Fitting a nanobody to a bacterial cupin domain protein

How does a binder grip a surface where greasy side chains sit among charged ones? This site on a bacterial cupin domain protein mixes leucines and phenylalanines with acidic residues, along strands and their adjoining loops. Covering a polar group costs it its water, so a binder must offer something in return.

Target sequence: MNIFDFKEEKRENELIDILCREKNLRIERILSYGQTSDWMIQDEDEWVLVIKGKGILEFEDFSLELNPGESFFIKKGQKHRVSYTSKEETTLWLCVFVK

Starting nanobody: QVQLQESGGGLVEAGGSLRLSCLGSGLTSSLQGNGWFRQAPGKEREFVASITRSGSYTNYADSVKGRFTISRDNAKNTVYLQMSSLKPEDTAVYYCAGVDHSGDRVWGQGTQVTVSS

Co-folded model of the target and the binder:
């Protein structure tokens, strides 16, 4: 799949595509357009890269902005949420989950 | 490697103001965000404020909202904490922190703030 192959449009819900699934590894493409999330705790480590758009990750004691080309490693058990995604364009996330 | 150095702590009367500075050196571009934390005697280190690398998003602990302001000057590699309306319960060692892309934290050595009643 070409990760840039998508229709540029507003979405009420995020679009999630699984690019790769292996024994201890999952890779997803996530398309956001202004969505945020509730607080969550994951039982997998996650490396996340923003390729297009903009996202803000909020932790209990830290917040950080991911612009195109920027990444962050979310350790399993860290409580976090997506507090902002761009309302002007699609935000393209590449997410690698590791057990 | 990144090093963070706090300055600006001291003794101040209740109701007063103080500005803390956090000077970064080394690979400061590796930090995705910065923050201030504090630790009073006998208590756990607690979050005070955070700021994104661009300065576009800030967050505050409820206990300091409206009294403290975090800001940054990236040309000087410096993050600030402007503290006003200080209370005795703000007495603590204040630590500057950064977080990198791996989620690892970098800490300064701390600066003492003492608020007298």
């Amino acid at each position: 799949m070409n990760i840039f192959d998508f229709k540029e449009e507003k979405r009420e819900n995020e679009l999630i595509d699984i690019l790769c699934r292996e024994k201890n590894l999952r890779i997803e493409r996530i398309l956001s357009y202004g969505q945020t999330s509730d607080w969550m705790i994951q039982d997998e480590d996650e490396w996340v890269l923003v390729i297009k758009g903009k996202g803000i990750l909020e932790f209990e004691d830290f917040s950080l902005e991911l612009n195109p080309g920027e990444s962050f490693f979310i350790k399993k058990g860290q409580k976090h949420r997506v507090s902002y995604t761009s309302k002007e364009e699609t935000t393209l996330w590449l997410c690698v989950f590791v057990k | 490697q990144v090093q963070l150095q706090e300055s600006g702590g001291g003794l101040v009367e209740a109701g007063g103001s103080l500005r803390l500075s956090c000077l970064g050196s080394g690979l400061t571009s590796s930090l995705q965000g910065n923050g201030w934390f504090r630790q009073a005697p006998g208590k756990e280190r607690e979050f005070v404020a955070s700021i994104t690398r661009s300065g576009s998003y800030t967050n505050y602990a409820d206990s300091v909202k409206g009294r403290f302001t975090i800001s940054r000057d990236n040309a000087k590699n410096t993050v600030y904490l402007q503290m006003s309306s200080l209370k005795p319960e703000d007495t603590a060692v204040y630590y500057c922190a950064g977080v990198d892309h791996s989620g690892d934290r970098v800490w300064g050595q701390g600066t003492q703030v003492t608020v007298s009643s």

All structures and binding outcomes here come from computation, with no experiment behind them. Residues are numbered sequentially along each chain, without an antibody numbering scheme. Each step mutates the reference, meaning the best nanobody so far.

1. What does G103N do in CDR3, where the binder's Gly103 only grazes target Phe72? Predicted affinity is much higher, and this design becomes the reference. Asn103 lies against target Phe72 and Lys75 and hydrogen-bonds to Gln78 and the Phe73 backbone, while its own backbone bonds to Lys75. An amide can both donate and accept hydrogen bonds, which probably suits this polar spot. In CDR1, the binder's Gln32 also shifts its bond from target Ser71 to Glu65.

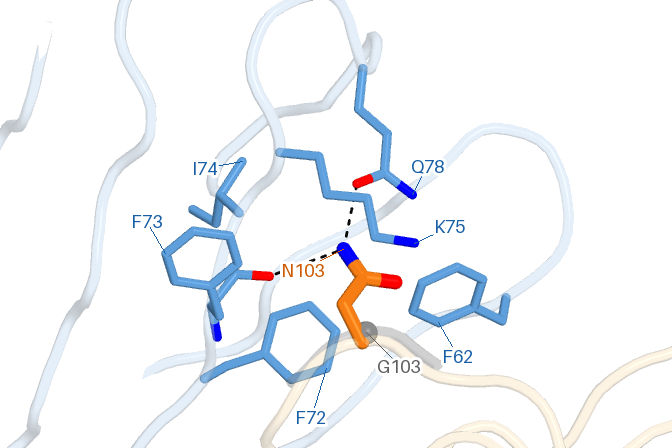
G103N is shown near target Phe72, Phe73, Lys75 and Gln78, with the old side chain gray, the new one orange and the target's residues blue. Here and below, any dashes link polar atoms that lie close in one sampled model; a bond that most other predictions lack is treated as absent in the text.

2. Next door, the binder's Asp104 brushes target Lys75, so how does D104L fare? Predicted affinity is about the same, and the reference stays. Leu104 finds no lasting partner, suggesting that this position contributes little.

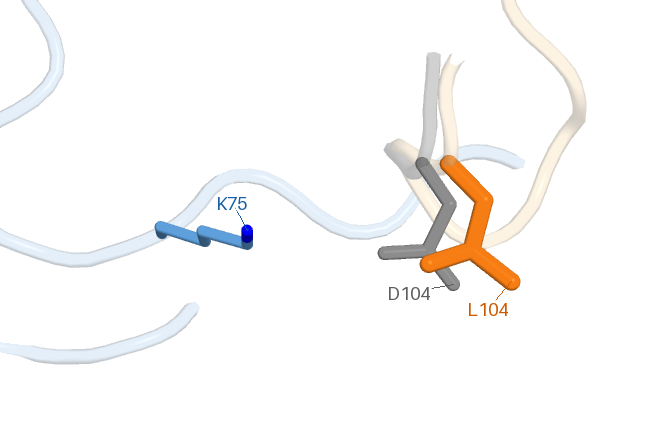
D104L is shown with target Lys75.

3. What follows from Q32H, given that the binder's Gln32 rests on target Leu64 and Glu65 and bonds to the Glu65 backbone? There is no real change in predicted affinity, so Gln32 remains. His32 gives up Glu65 and sits on target Leu64 and Phe72, perhaps an even trade of hydrogen bonding for nonpolar contact.

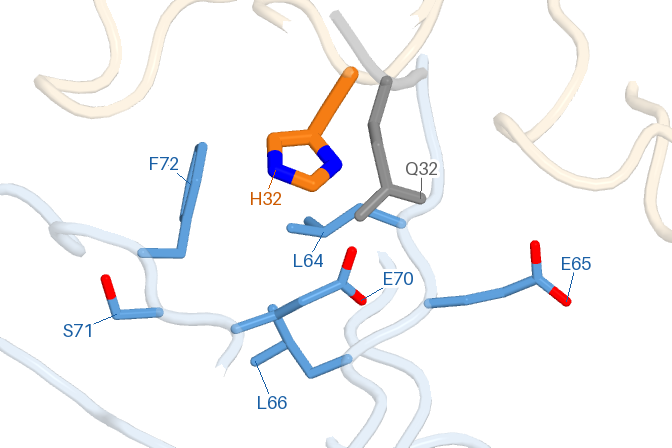
Q32H is shown with target Leu64, Glu65 and Phe72.

4. The binder's His101 in CDR3 forms a backbone-to-backbone hydrogen bond with target Phe73; what happens with H101A? Predicted affinity is higher, and Ala101 joins the reference. The bond survives, since it needs no imidazole ring. No new contact explains the gain, though a small side chain may let the backbones pair more easily.

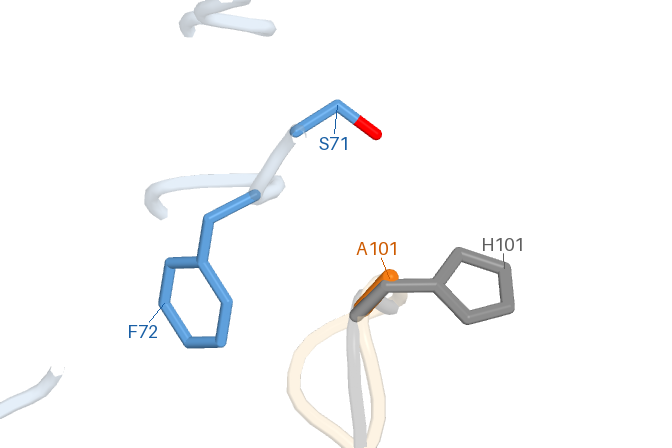
H101A is shown beside target Ser71 and Phe72.

5. In CDR2, the binder's Arg53 forms a salt bridge with target Glu70, and both it and Ser54 hydrogen-bond to Glu65. What do R53Y and S54G do together? Predicted affinity is far lower, and both are discarded. The complex cannot be modelled reliably. Losing partners for the glutamates is a plausible cause, but the mutations cannot be judged separately.

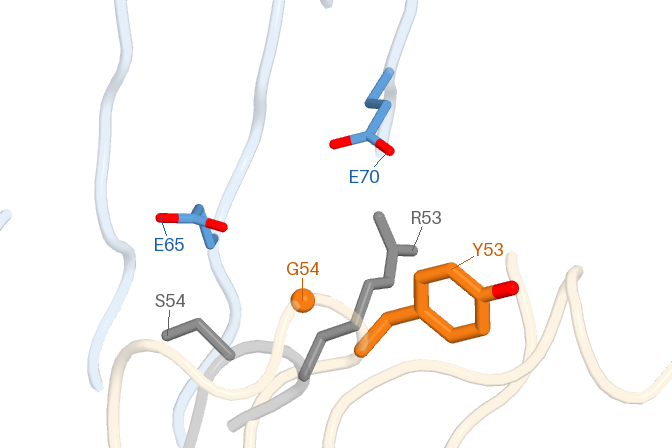
R53Y and S54G are shown with target Glu65 and Glu70.

6. How about R53S with N103G, changing the binder's partner for target Glu70 and its link to Phe73, Lys75 and Gln78? The reference stands, because predicted affinity is much lower. Again no dependable binding arrangement emerges. Serine is short and uncharged, and glycine undoes step 1, so both may contribute.

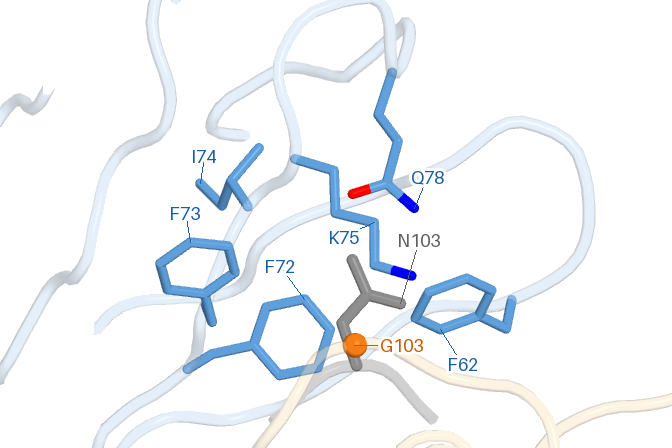
N103G is shown with target Phe72, Phe73, Lys75 and Gln78.

7. What does R53H do alone, replacing the binder arginine that reaches target Glu70? Predicted affinity is far lower, so Arg53 stays. His53 makes no steady contact, and the binder's Gln32 leaves target Glu65 for Ser71. Histidine is shorter and mostly neutral, so this single mutation suggests that arginine's reach and charge matter.

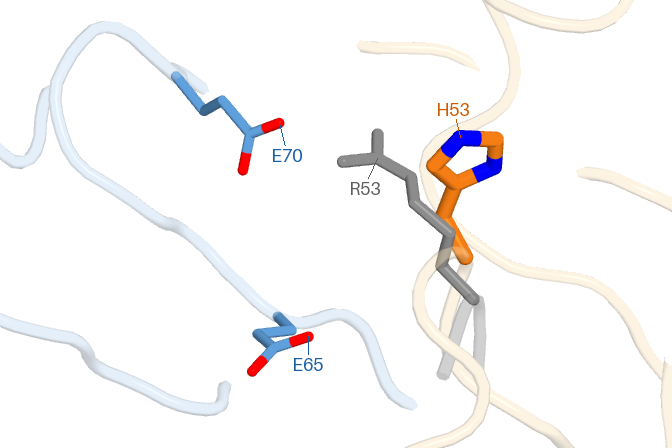
R53H is shown with target Glu65 and Glu70.

8. The binder's Thr52 in CDR2 sits against target Ser63 and Glu65; where does T52Y lead? It leads to much lower predicted affinity and is dropped. Tyr52 keeps those contacts and reaches target Ile56, but the binder's Tyr57 loses Ile56 and its framework Phe47 loses target Asp61. The large ring probably crowds its neighbors out of place.

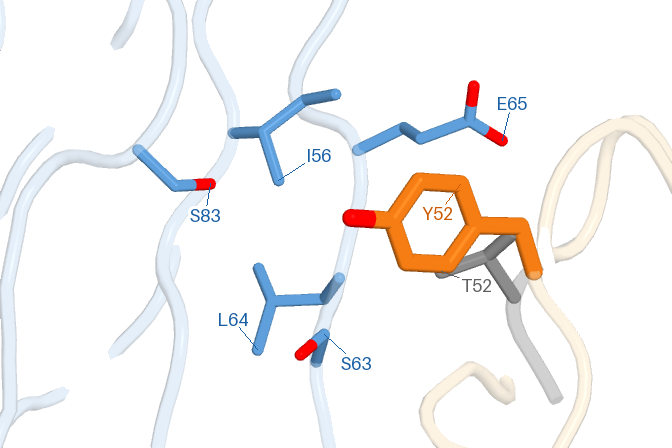
T52Y is shown with target Ile56, Ser63 and Glu65.

9. What comes of Q32L with T52V, where the binder's Gln32 touches target Leu64 and Glu65 and its Thr52 touches Ser63 and Glu65? Predicted affinity is higher, and the reference takes both. Leu32 nestles against target Leu64, Leu66 and Phe72, while Val52 adds Leu64. The binder's Tyr57 also gains a hydrogen bond to target Glu58. Better burial of the greasy patch is the likely reason, though neither mutation can claim the credit alone.

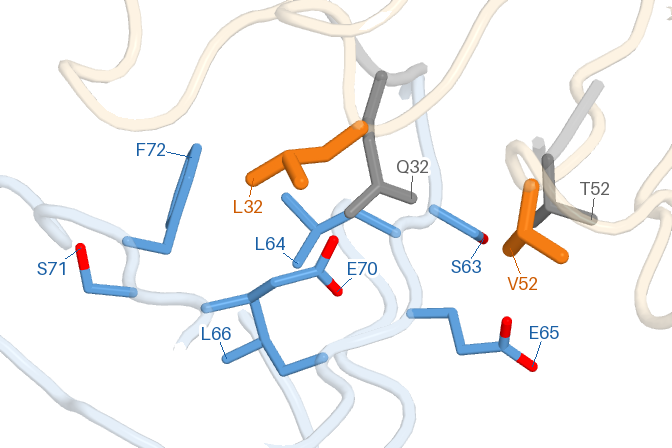
Q32L and T52V are shown with target Ser63, Leu64, Glu65, Leu66 and Phe72.

10. With the binder's Leu32 on that patch and its Ser54 bonded to target Glu65, how do L32Y and S54N fare? Predicted affinity is much lower, and neither is kept. Tyr32 still covers the patch and extends to target Glu70. Asn54 retains the Glu65 bond, although the binder's Ser56 loses its own. Crowding near Glu70 is possible, but the contacts do not settle the cause.

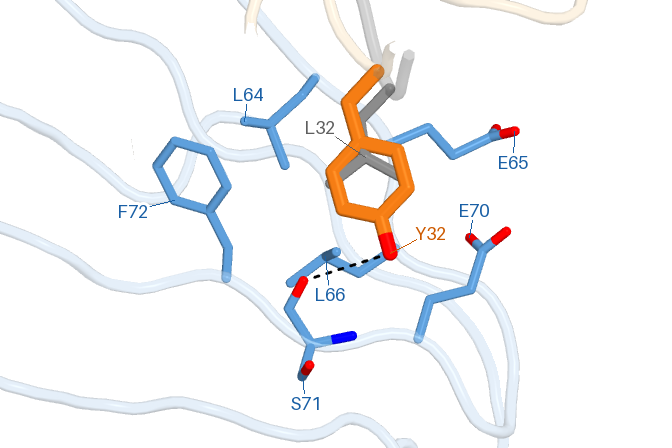
L32Y is shown with target Leu64, Leu66, Glu70 and Phe72.

11. What about V52T with A101Y, when the binder's Val52 contacts target Ser63, Leu64 and Glu65 and its Ala101 pairs with the Phe73 backbone? The pair is rejected, with far lower predicted affinity. Thr52 keeps valine's contacts, and Tyr101 keeps the backbone bond while pressing on target Glu70 and Ser71. Bulk at 101 would fit the lesson of step 4, but the return to threonine may share the blame.

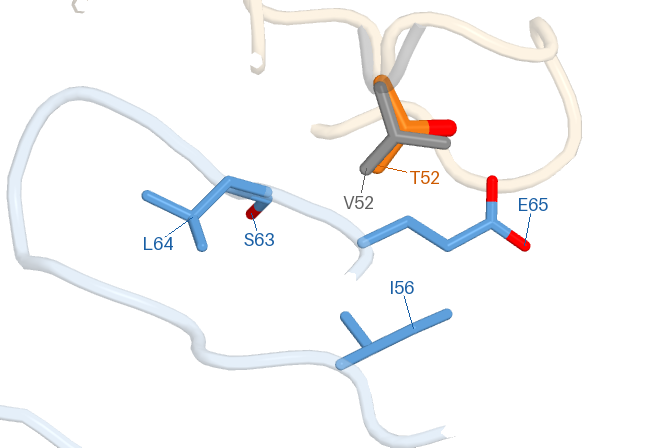
V52T is shown with target Ser63, Leu64 and Glu65.

12. How does V52I alone affect the binder's contact with target Ser63, Leu64 and Glu65? Predicted affinity is essentially unchanged, and Val52 stays. Ile52 holds those contacts and adds target Ile56, while the binder's Ser56 loses its bond to Glu65. There seems to be room for an extra carbon, but no net reward.

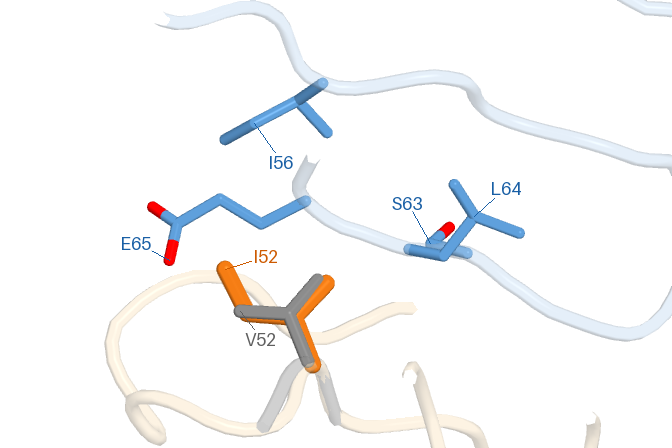
V52I is shown with target Ile56, Ser63, Leu64 and Glu65.

13. The binder's Asn59 in CDR2 bonds to target Glu58, and its Asn103 to Phe73 and Gln78; what do N59Y and N103Y bring? They bring much lower predicted affinity, so both asparagines remain. Tyr59 only skims target Glu58 and Ser63. Tyr103 lies against target Phe59, Phe62 and Phe72 and bonds to Asp61. These new contacts apparently cannot replace the amides' hydrogen bonds, though each mutation's share is unknown.

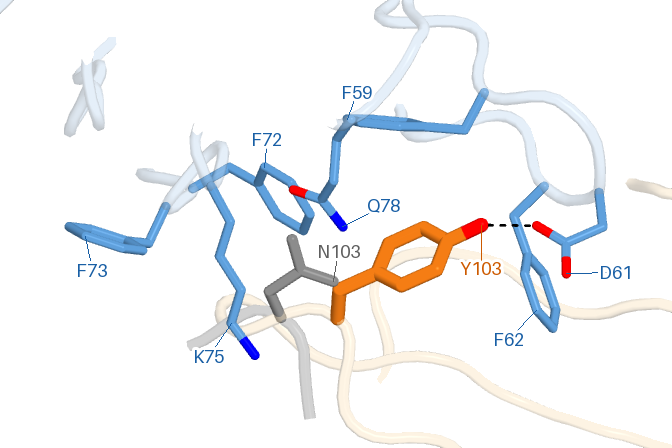
N103Y is shown with target Phe59, Asp61, Phe62, Phe72, Phe73 and Gln78.

14. What does Y57R do in CDR2, where the binder's Tyr57 covers target Ile56 and Ser63 and hydrogen-bonds to Glu58 and Ser83? Predicted affinity holds roughly level, leaving the reference as it is. Arg57 forms a salt bridge with target Glu58 but comes close to the positive Arg81. Repulsion and lost ring contacts may cancel the attraction.

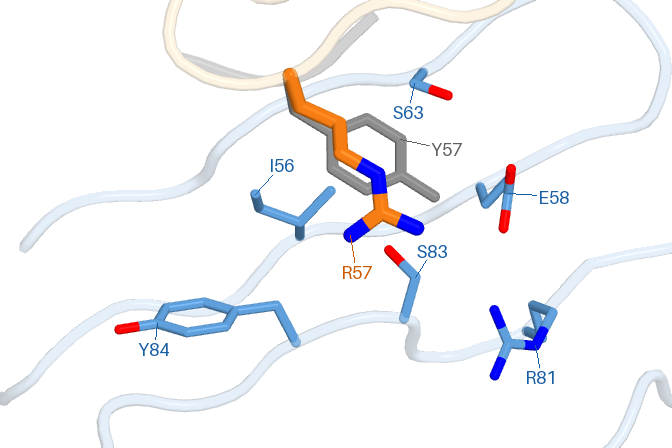
Y57R is shown with target Ile56, Glu58, Arg81 and Ser83.

15. The binder's Gly33 in CDR1 lightly touches target Ser63 and Leu64, and its Ser54 bonds to Glu65; how do G33D and S54R turn out? Predicted affinity is lower, and both are set aside. Asp33 meets target Phe62 and bonds to the Ser63 backbone. Arg54 trades the Glu65 hydrogen bond for a salt bridge with target Glu70. Meanwhile the binder's Ser50 loses target Phe62. Burying an acid may cost more than the new bonds return, though either mutation could be responsible.

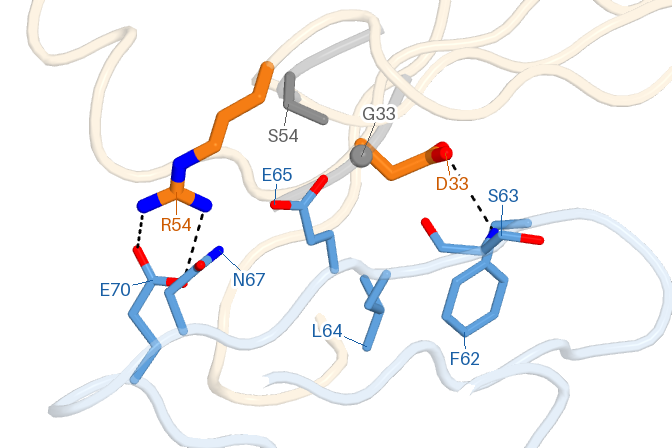
S54R and G33D are shown with target Phe62, Ser63, Glu65 and Glu70.

16. What happens with G33F and R53Y, at the binder's glycine near target Ser63 and its arginine paired with Glu70? Predicted affinity is far lower, and the reference is retained. Phe33 touches target Phe62, which the binder's Ser50 again loses, and Tyr53 has no stable partner. Given step 7, the missing salt bridge could suffice, so the ring's own effect is uncertain.

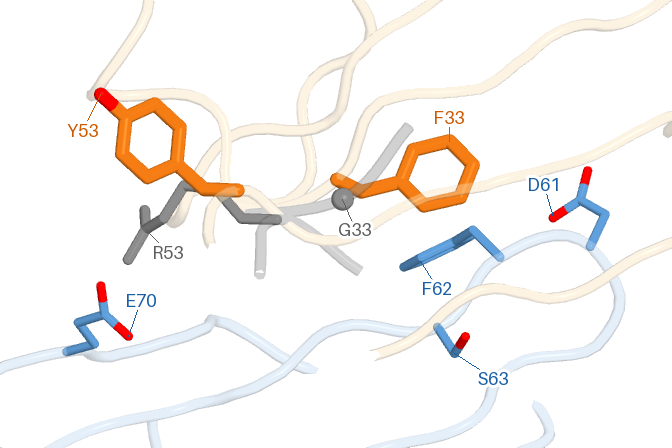
G33F and R53Y are shown with target Phe62, Ser63 and Glu70.

The best design overall comes from step 9 and carries Q32L, T52V, H101A and G103N. Its interface is confidently modelled, and its predicted affinity is much higher than the starting nanobody's.

Final nanobody: QVQLQESGGGLVEAGGSLRLSCLGSGLTSSLLGNGWFRQAPGKEREFVASIVRSGSYTNYADSVKGRFTISRDNAKNTVYLQMSSLKPEDTAVYYCAGVDASNDRVWGQGTQVTVSS

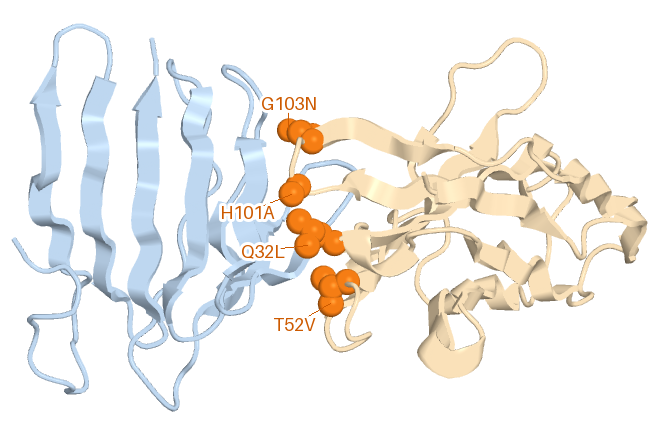
The whole final complex is shown with the target pale blue, the binder pale orange and the side chains that differ from the start as orange spheres.

So what does this target want? The predictions favor a long, positive side chain at binder position 53 for target Glu70, and an amide at 103 for the Phe73 backbone and Gln78. They favor a small residue at 101, where the backbone does the bonding, and modest aliphatic side chains at 32 and 52, taken together, around target Leu64.

In support, the binder's Ser54 and Ser56 bond to target Glu65, and its Tyr57 and Asn59 to Glu58, although arginine serves about as well at 57. The binder's Phe37, Phe47 and Arg105 meet target Asp61, while its Ser50 and Val99 cover Phe62.

The predictions argue most clearly against replacing the binder's Arg53 or putting a large ring at 52. They also caution against added bulk at 32, 33, 59, 101 and 103, though that evidence comes mostly from paired mutations.